Engineer: The surface this nanobody covers on an acyl carrier protein from Actinomycetes is a largely hydrophobic stretch of helix and a neighbouring loop, with charged residues at the edges.

The target sequence is: MSTIRELQEHITETYLPDVDPSELDRELDLLDSGVVDSLGVLRLIAWIDKRYGLALGNADVTLDDFRTISAISDLIDRERRPVARPM

The starting nanobody is: QVQLVESGGGLAQAGGSLRLSCAASGRFSDNYILAWFRQPPGKEREFVAAGEWGKGSEYYADSVKGRFTISRDNAKNTVYLQMNSLKPEDTAVYYCAAFVFDDGRGGRITFYWGQGTQVTVSS

A model of the two together, with the target as the first chain:
Amino acid sequence: MSTIRELQEHITETYLPDVDPSELDRELDLLDSGVVDSLGVLRLIAWIDKRYGLALGNADVTLDDFRTISAISDLIDRERRPVARPM
Amino acid sequence: QVQLVESGGGLAQAGGSLRLSCAASGRFSDNYILAWFRQPPGKEREFVAAGEWGKGSEYYADSVKGRFTISRDNAKNTVYLQMNSLKPEDTAVYYCAAFVFDDGRGGRITFYWGQGTQVTVSS
């Protein structure tokens, strides 16, 4: 199962329960649309950390990393490579 | 700089209650969230509860919904976690966290963590 599909399922289940996951555009601006607010970013960080075994609280992240499903997928891919990142 | 100090942990019996406190000092912007995380023995740190104080919104992990309540005393700059109907699986080190968001373009997210307080629930 792709990271994009997992994100589509999670985001619709949590933030857009009336939307079919397959219909959620991976390029939708989740922040400017109001789908994900500041508390929503925290919740998303917690979910990502648990689902993918990450520690984003120790990472150099920005709000733009959470702006779209595509950006979140790129963030996950970037952080799964701990050799490239000092701890 | 933000500093967070947890207190109120200890031993409880299953079905009992504890109230955790997190005293915050330092400067907060309006764009921040106070939260509780916990780390059970041998497991990764997991989200428990969070509150957005400018808007009154609260979120809870499914495992604690209906049992735990997050609250804040703005005069004391303190956040609380009221833990009722405690279970042995609630045993963990509980951490207070502050998530500070910069609203600027490419805004940085800064994380502040407390040192943790141990909660142990026996059957």

How do the two fit together?

Analyst: Structures and outcomes here are computed, with every effect resting on how a model rates its predicted interface, so nothing is measured. Numbering runs sequentially along each chain, without an antibody scheme. Binder I33, F37, Y59 and F99 lie against the target's helical face, around L39 and L42. CDR3 runs along the target loop from D60 to D64, pairing backbone with backbone. Each variant is built on the current lead, initially this starting design.

Engineer: What happens with A50F in CDR2, plus G106L and I109L in CDR3?

Analyst: The variant is less likely to bind, by the model. Binder A50 only grazes target L39 and L42, G106 makes a backbone hydrogen bond to target D64, and I109 sits among target V61, T62, L63 and F66. With all three changed, no reliable pose emerges, and the loss can't be assigned to any one.

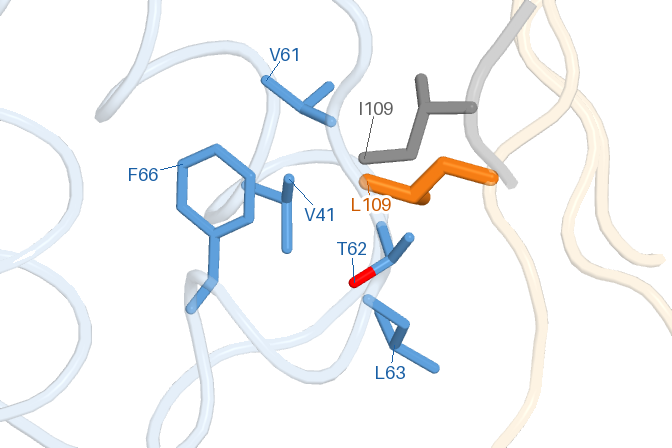
I109L beside target V61, T62, L63 and F66, with the old side chain gray, the new one orange and target residues blue. Throughout, dashed lines are the polar contacts of just the one model drawn; the text follows the consensus of the predictions, so the two can differ.

Engineer: How about I33E, in CDR1?

Analyst: Predicted affinity is about the same. The isoleucine rests on target S38 and L39, while glutamate keeps the L39 contact and hydrogen-bonds to S38. A polar bond may be compensating for a less hydrophobic side chain. The current lead keeps I33.

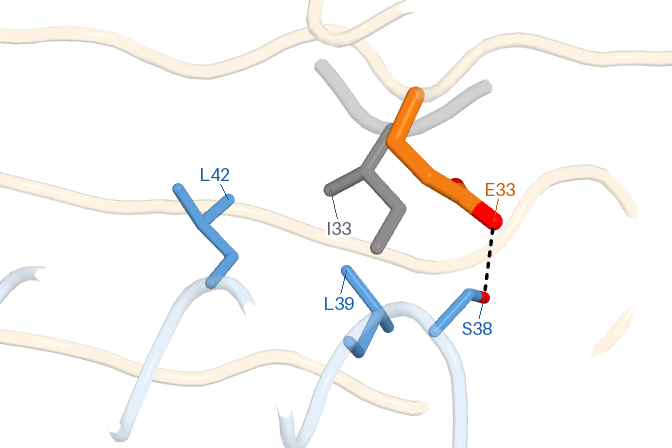
I33E with target S38, L39 and L42.

Engineer: And A50E, Y59V and R108N together?

Analyst: That combination underperforms in silico. Binder Y59 originally lies against target L39 and R43, and R108 forms a salt bridge with target D60, but the model can't place the variant with confidence. A carboxylate near the target's leucines, a smaller side chain at 59 or the missing positive charge could each contribute.

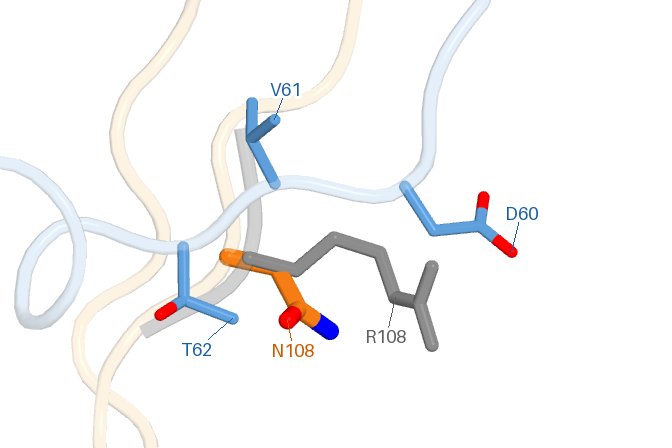
R108N with target D60, V61 and T62.

Engineer: What do S57D and Y59L in CDR2 do alongside F101N in CDR3?

Analyst: They leave the design about as likely to bind, by the model. Binder 57 goes from brushing target L39 to placing a negative charge near target D37. Leucine at 59 retains the tyrosine's contacts with L39 and R43, and asparagine at 101 keeps target L63 but loses S38. Meanwhile binder F99 reaches target V41, and F111 reaches L42. Gains and losses may cancel, and none of these changes is kept.

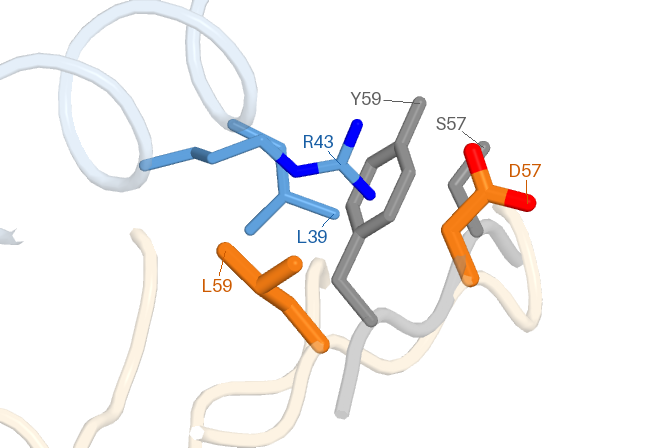
Y59L and S57D with target L39 and R43.

Engineer: What about A50L alone?

Analyst: Predicted affinity is lower. The alanine's light touch on target L39 and L42 gives way to a complex with no dependable pose. Leucine would seem a natural partner for those leucines, so I infer there is too little room. That would also fit the variants with phenylalanine or glutamate here, although both carry other changes.

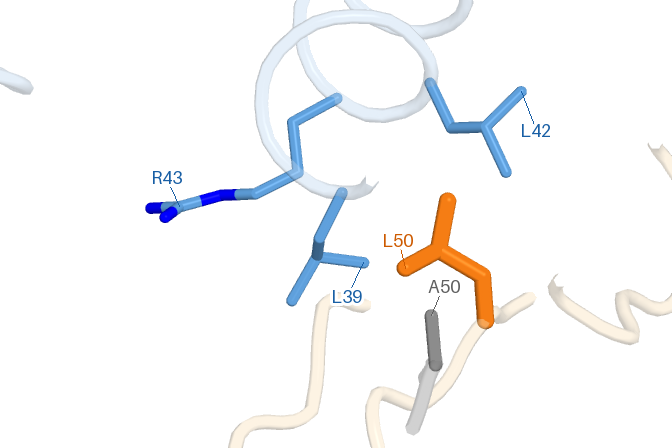
A50L with target L39, L42 and R43.

Engineer: And A50P?

Analyst: It performs on a par with the current lead in silico. Proline makes fuller contact with target L39 than alanine does. Binder A35 also meets target L42, and the backbone of binder E58 hydrogen-bonds to target R43. A compact residue appears to fit, but the extra contacts bring no clear gain, so A50 stays.

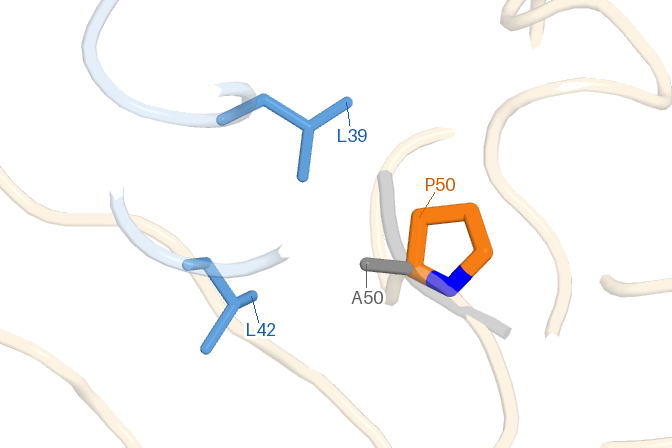
A50P with target L39 and L42.

Engineer: What does E58Y do in CDR2?

Analyst: Predicted affinity is essentially unchanged. The glutamate only skims target L39, and tyrosine finds no consistent partner. This side chain probably contributes little to the interface, and the change is dropped.

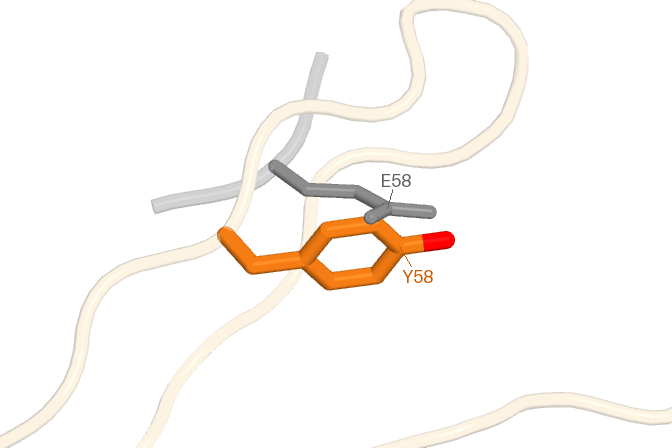
E58Y, with no target residue close enough to be drawn.

Engineer: How does R108H fare in CDR3?

Analyst: The model finds it about equally likely to bind. Arginine's salt bridge with target D60 becomes a hydrogen bond from histidine, which also leans on target T62. The full charge pair therefore seems dispensable, at least when other contacts replace it. The current lead retains R108.

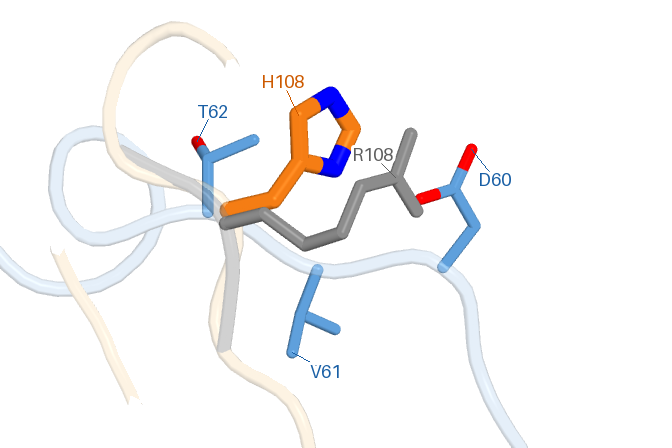
R108H with target D60, V61 and T62.

Engineer: What comes of I33W, D102F and G107Y?

Analyst: In silico, the variant underperforms. Beforehand, binder I33 covers target S38 and L39, D102 is at the fringe of target L63, and G107 pairs with the L63 backbone. Afterwards, no trustworthy pose is found. Three new aromatic rings could crowd the interface or distort the loops, but their effects can't be separated.

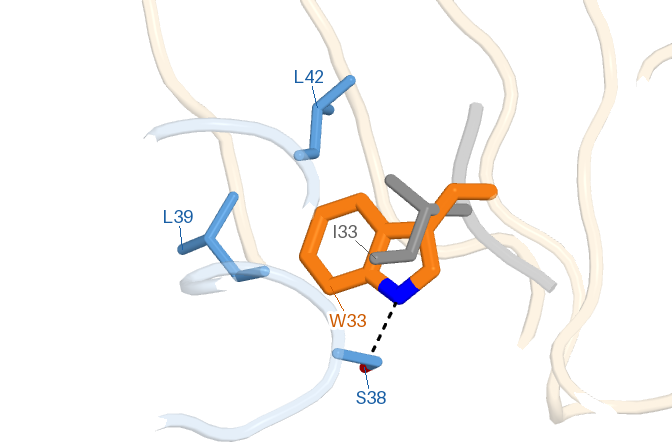
I33W with target S38, L39 and L42.

Engineer: And F99M, at the base of CDR3?

Analyst: Predicted affinity is much higher, and this becomes the current lead. Methionine sits on target L42 just as phenylalanine does, and binder F111 now reaches L42 too. That extra contact also appears in the S57D, Y59L and F101N variant without a net gain, so the contacts don't fully explain the jump. A flexible hydrophobic chain may settle against the helix better than a rigid ring.

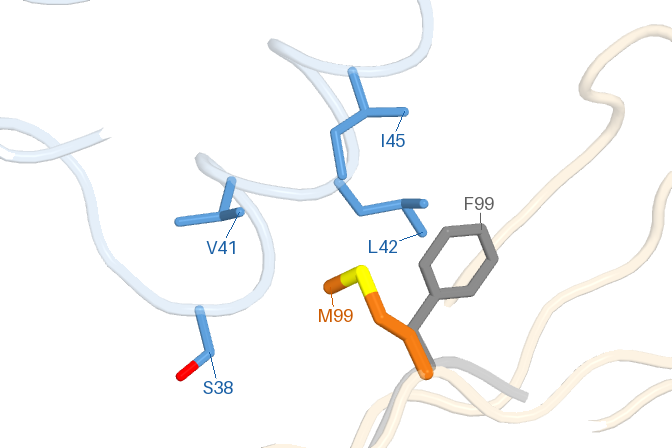
F99M with target S38, V41, L42 and I45.

Engineer: With M99 in place, what does I109L do by itself?

Analyst: It makes the design less likely to bind, by the model, so I109 stays. Leucine keeps the backbone hydrogen bond with target V61 and the packing against V61, T62, L63 and F66. Binder A50 even gains contact with target L42, and binder E52 with L39. The contacts don't account for the decline. Isoleucine branches closer to the backbone, which may suit this pocket's shape or the extended conformation needed for backbone pairing.

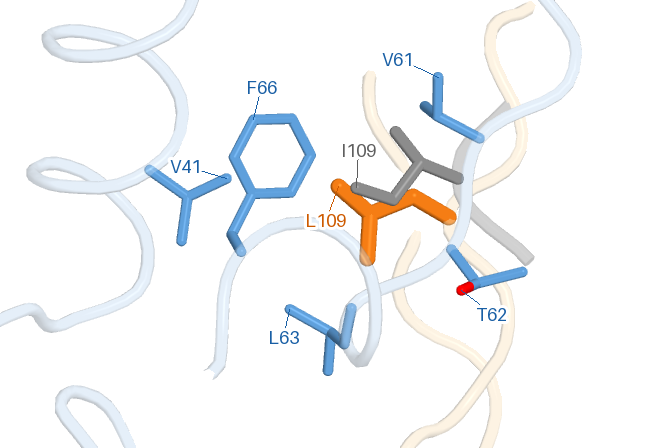
I109L with target V41, V61, T62, L63 and F66.

Engineer: What about F111N, further along CDR3?

Analyst: It underperforms the current lead by a wide margin in silico. The phenylalanine spans target L42, I45 and G57, bridging helix and loop, and with asparagine the model settles on no convincing pose. A small polar amide presumably can't cover that nonpolar surface.

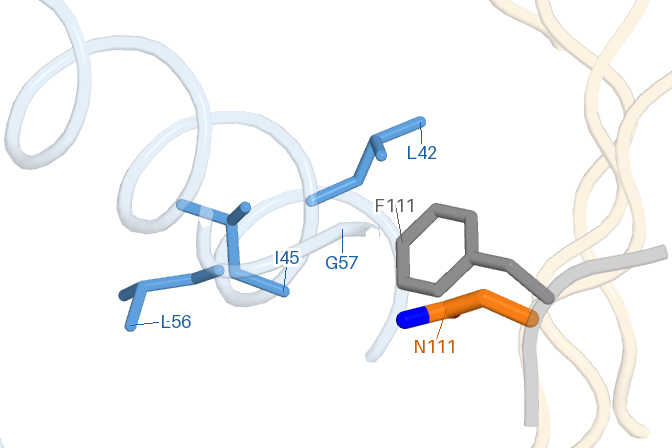
F111N with target L42, I45, L56 and G57.

Engineer: And G107T?

Analyst: Predicted affinity holds about level. Threonine preserves glycine's backbone hydrogen bond with target L63 and adds some packing against that leucine. The main chain seems to do the work here, leaving room for a modest side chain. The change isn't carried forward.

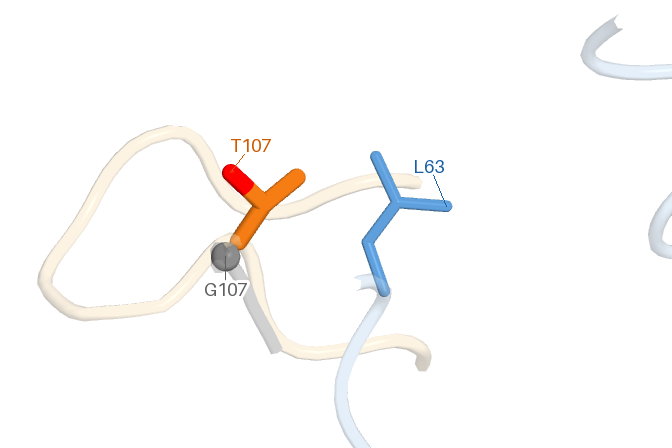
G107T with target L63.

Engineer: How does I109Y turn out?

Analyst: By the model, it is far less likely to bind. Isoleucine nests among target V61, T62, L63 and F66, whereas the tyrosine variant has no reliable pose. The ring and its hydroxyl are probably too much for a pocket where even leucine is disfavored.

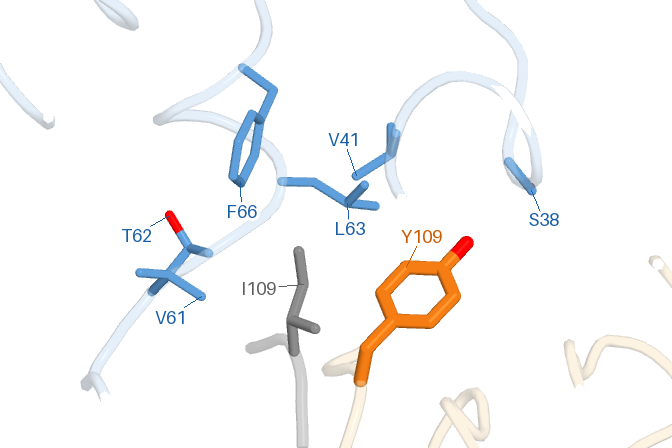
I109Y laid onto the earlier design's pose, with target V61, T62, L63 and F66.

Engineer: What does F101I do in CDR3?

Analyst: It outperforms the current lead in silico and takes its place, carrying M99 along. Both side chains lie against target S38 and L63, so the list of partners doesn't reveal why. Isoleucine may fit more snugly between them while staying hydrophobic. Asparagine's earlier neutral showing, though mixed with other changes, also suggests that the ring is unnecessary.

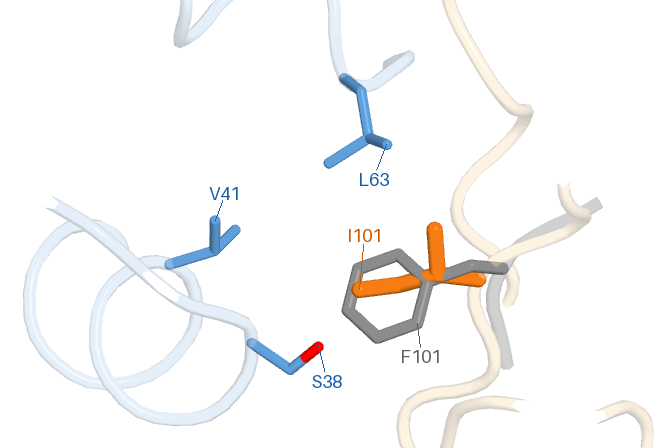
F101I with target S38, V41 and L63.

Engineer: What about Y59D, I109Q and F111I together?

Analyst: Predicted affinity is much lower, and the changes are discarded. The pose shifts. Aspartate at 59 keeps tyrosine's contact with target R43 and adds a salt bridge, but glutamine at 109 loses the V61 backbone bond and touches only target L63. Isoleucine at 111 meets target V61 in place of L42, I45 and G57. Binder I101 and G107 both lose their hold on L63, while binder M99 picks it up and binder R45 reaches target G57. No single change can be blamed, but a new salt bridge apparently can't make up for dislodging CDR3.

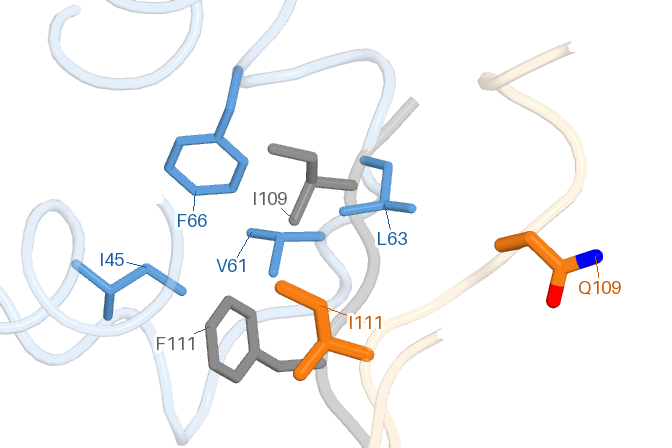
I109Q and F111I, with the old binder laid onto the new pose, beside target I45, V61, L63 and F66.

Engineer: And N31D in CDR1, E52N in CDR2 and D103R in CDR3?

Analyst: This variant is more likely to bind, by the model, and becomes the current lead. Binder 31 goes from grazing target S38 to hydrogen-bonding with it. Asparagine at 52 gives up glutamate's contact with target L39, but removes a negative charge from beside target D37. Position 103, previously without a steady partner, just reaches target S38 and L63. The new bond and reduced repulsion are both plausible causes, though no variant isolates either.

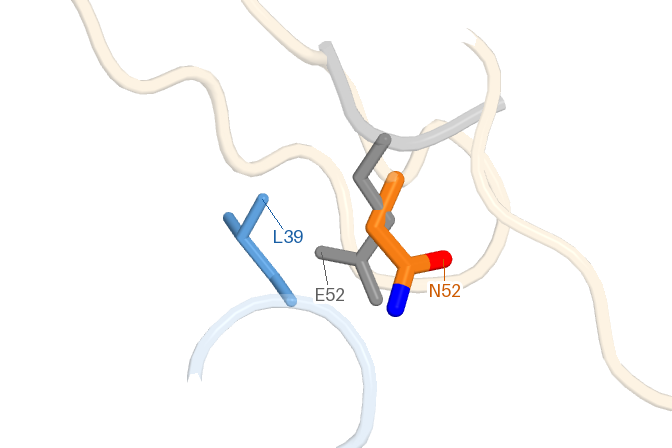
E52N with target L39.

Engineer: Which design is best overall?

Analyst: That last one, which combines F99M and F101I with N31D, E52N and D103R. Its predicted affinity is far higher than the starting design's, and its modelled interface is confident.

Its sequence is: QVQLVESGGGLAQAGGSLRLSCAASGRFSDDYILAWFRQPPGKEREFVAAGNWGKGSEYYADSVKGRFTISRDNAKNTVYLQMNSLKPEDTAVYYCAAMVIDRGRGGRITFYWGQGTQVTVSS

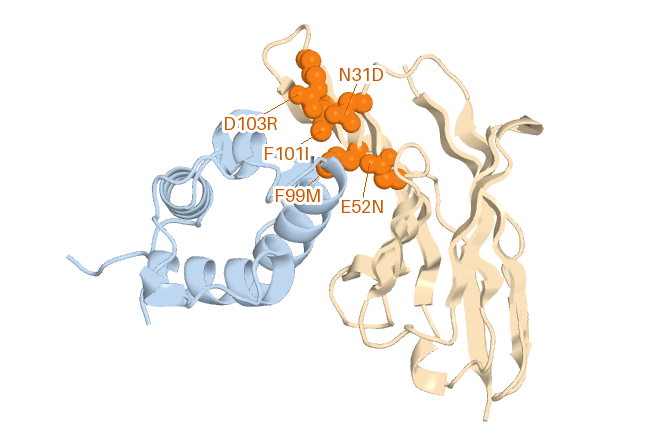
The whole final complex, with the target pale blue, the binder pale orange and side chains that differ from the start as orange spheres.

Engineer: So what does this target want from a binder?

Analyst: The predictions favor closely fitted hydrophobic side chains around a CDR3 whose backbone pairs with the target loop, binder 107 with L63 and 109 with V61. They prefer isoleucine at 109 for the pocket by target F66, phenylalanine at 111 over target I45 and G57, methionine at 99 against target V41 and L42, and isoleucine at 101 between target S38 and L63. Binder I33, F47 and Y59 complete the cover of the helix.

The edges appear more forgiving, with binder 33, 58, 107 and 108 each tolerating a change. A hydrogen bond to target S38 and less negative charge near target D37 may help, though that evidence comes from combined changes. The predictions argue against bulk at binder 50, leucine or tyrosine at 109, a small polar residue at 111, and trading the hydrophobic core for a salt bridge at the rim.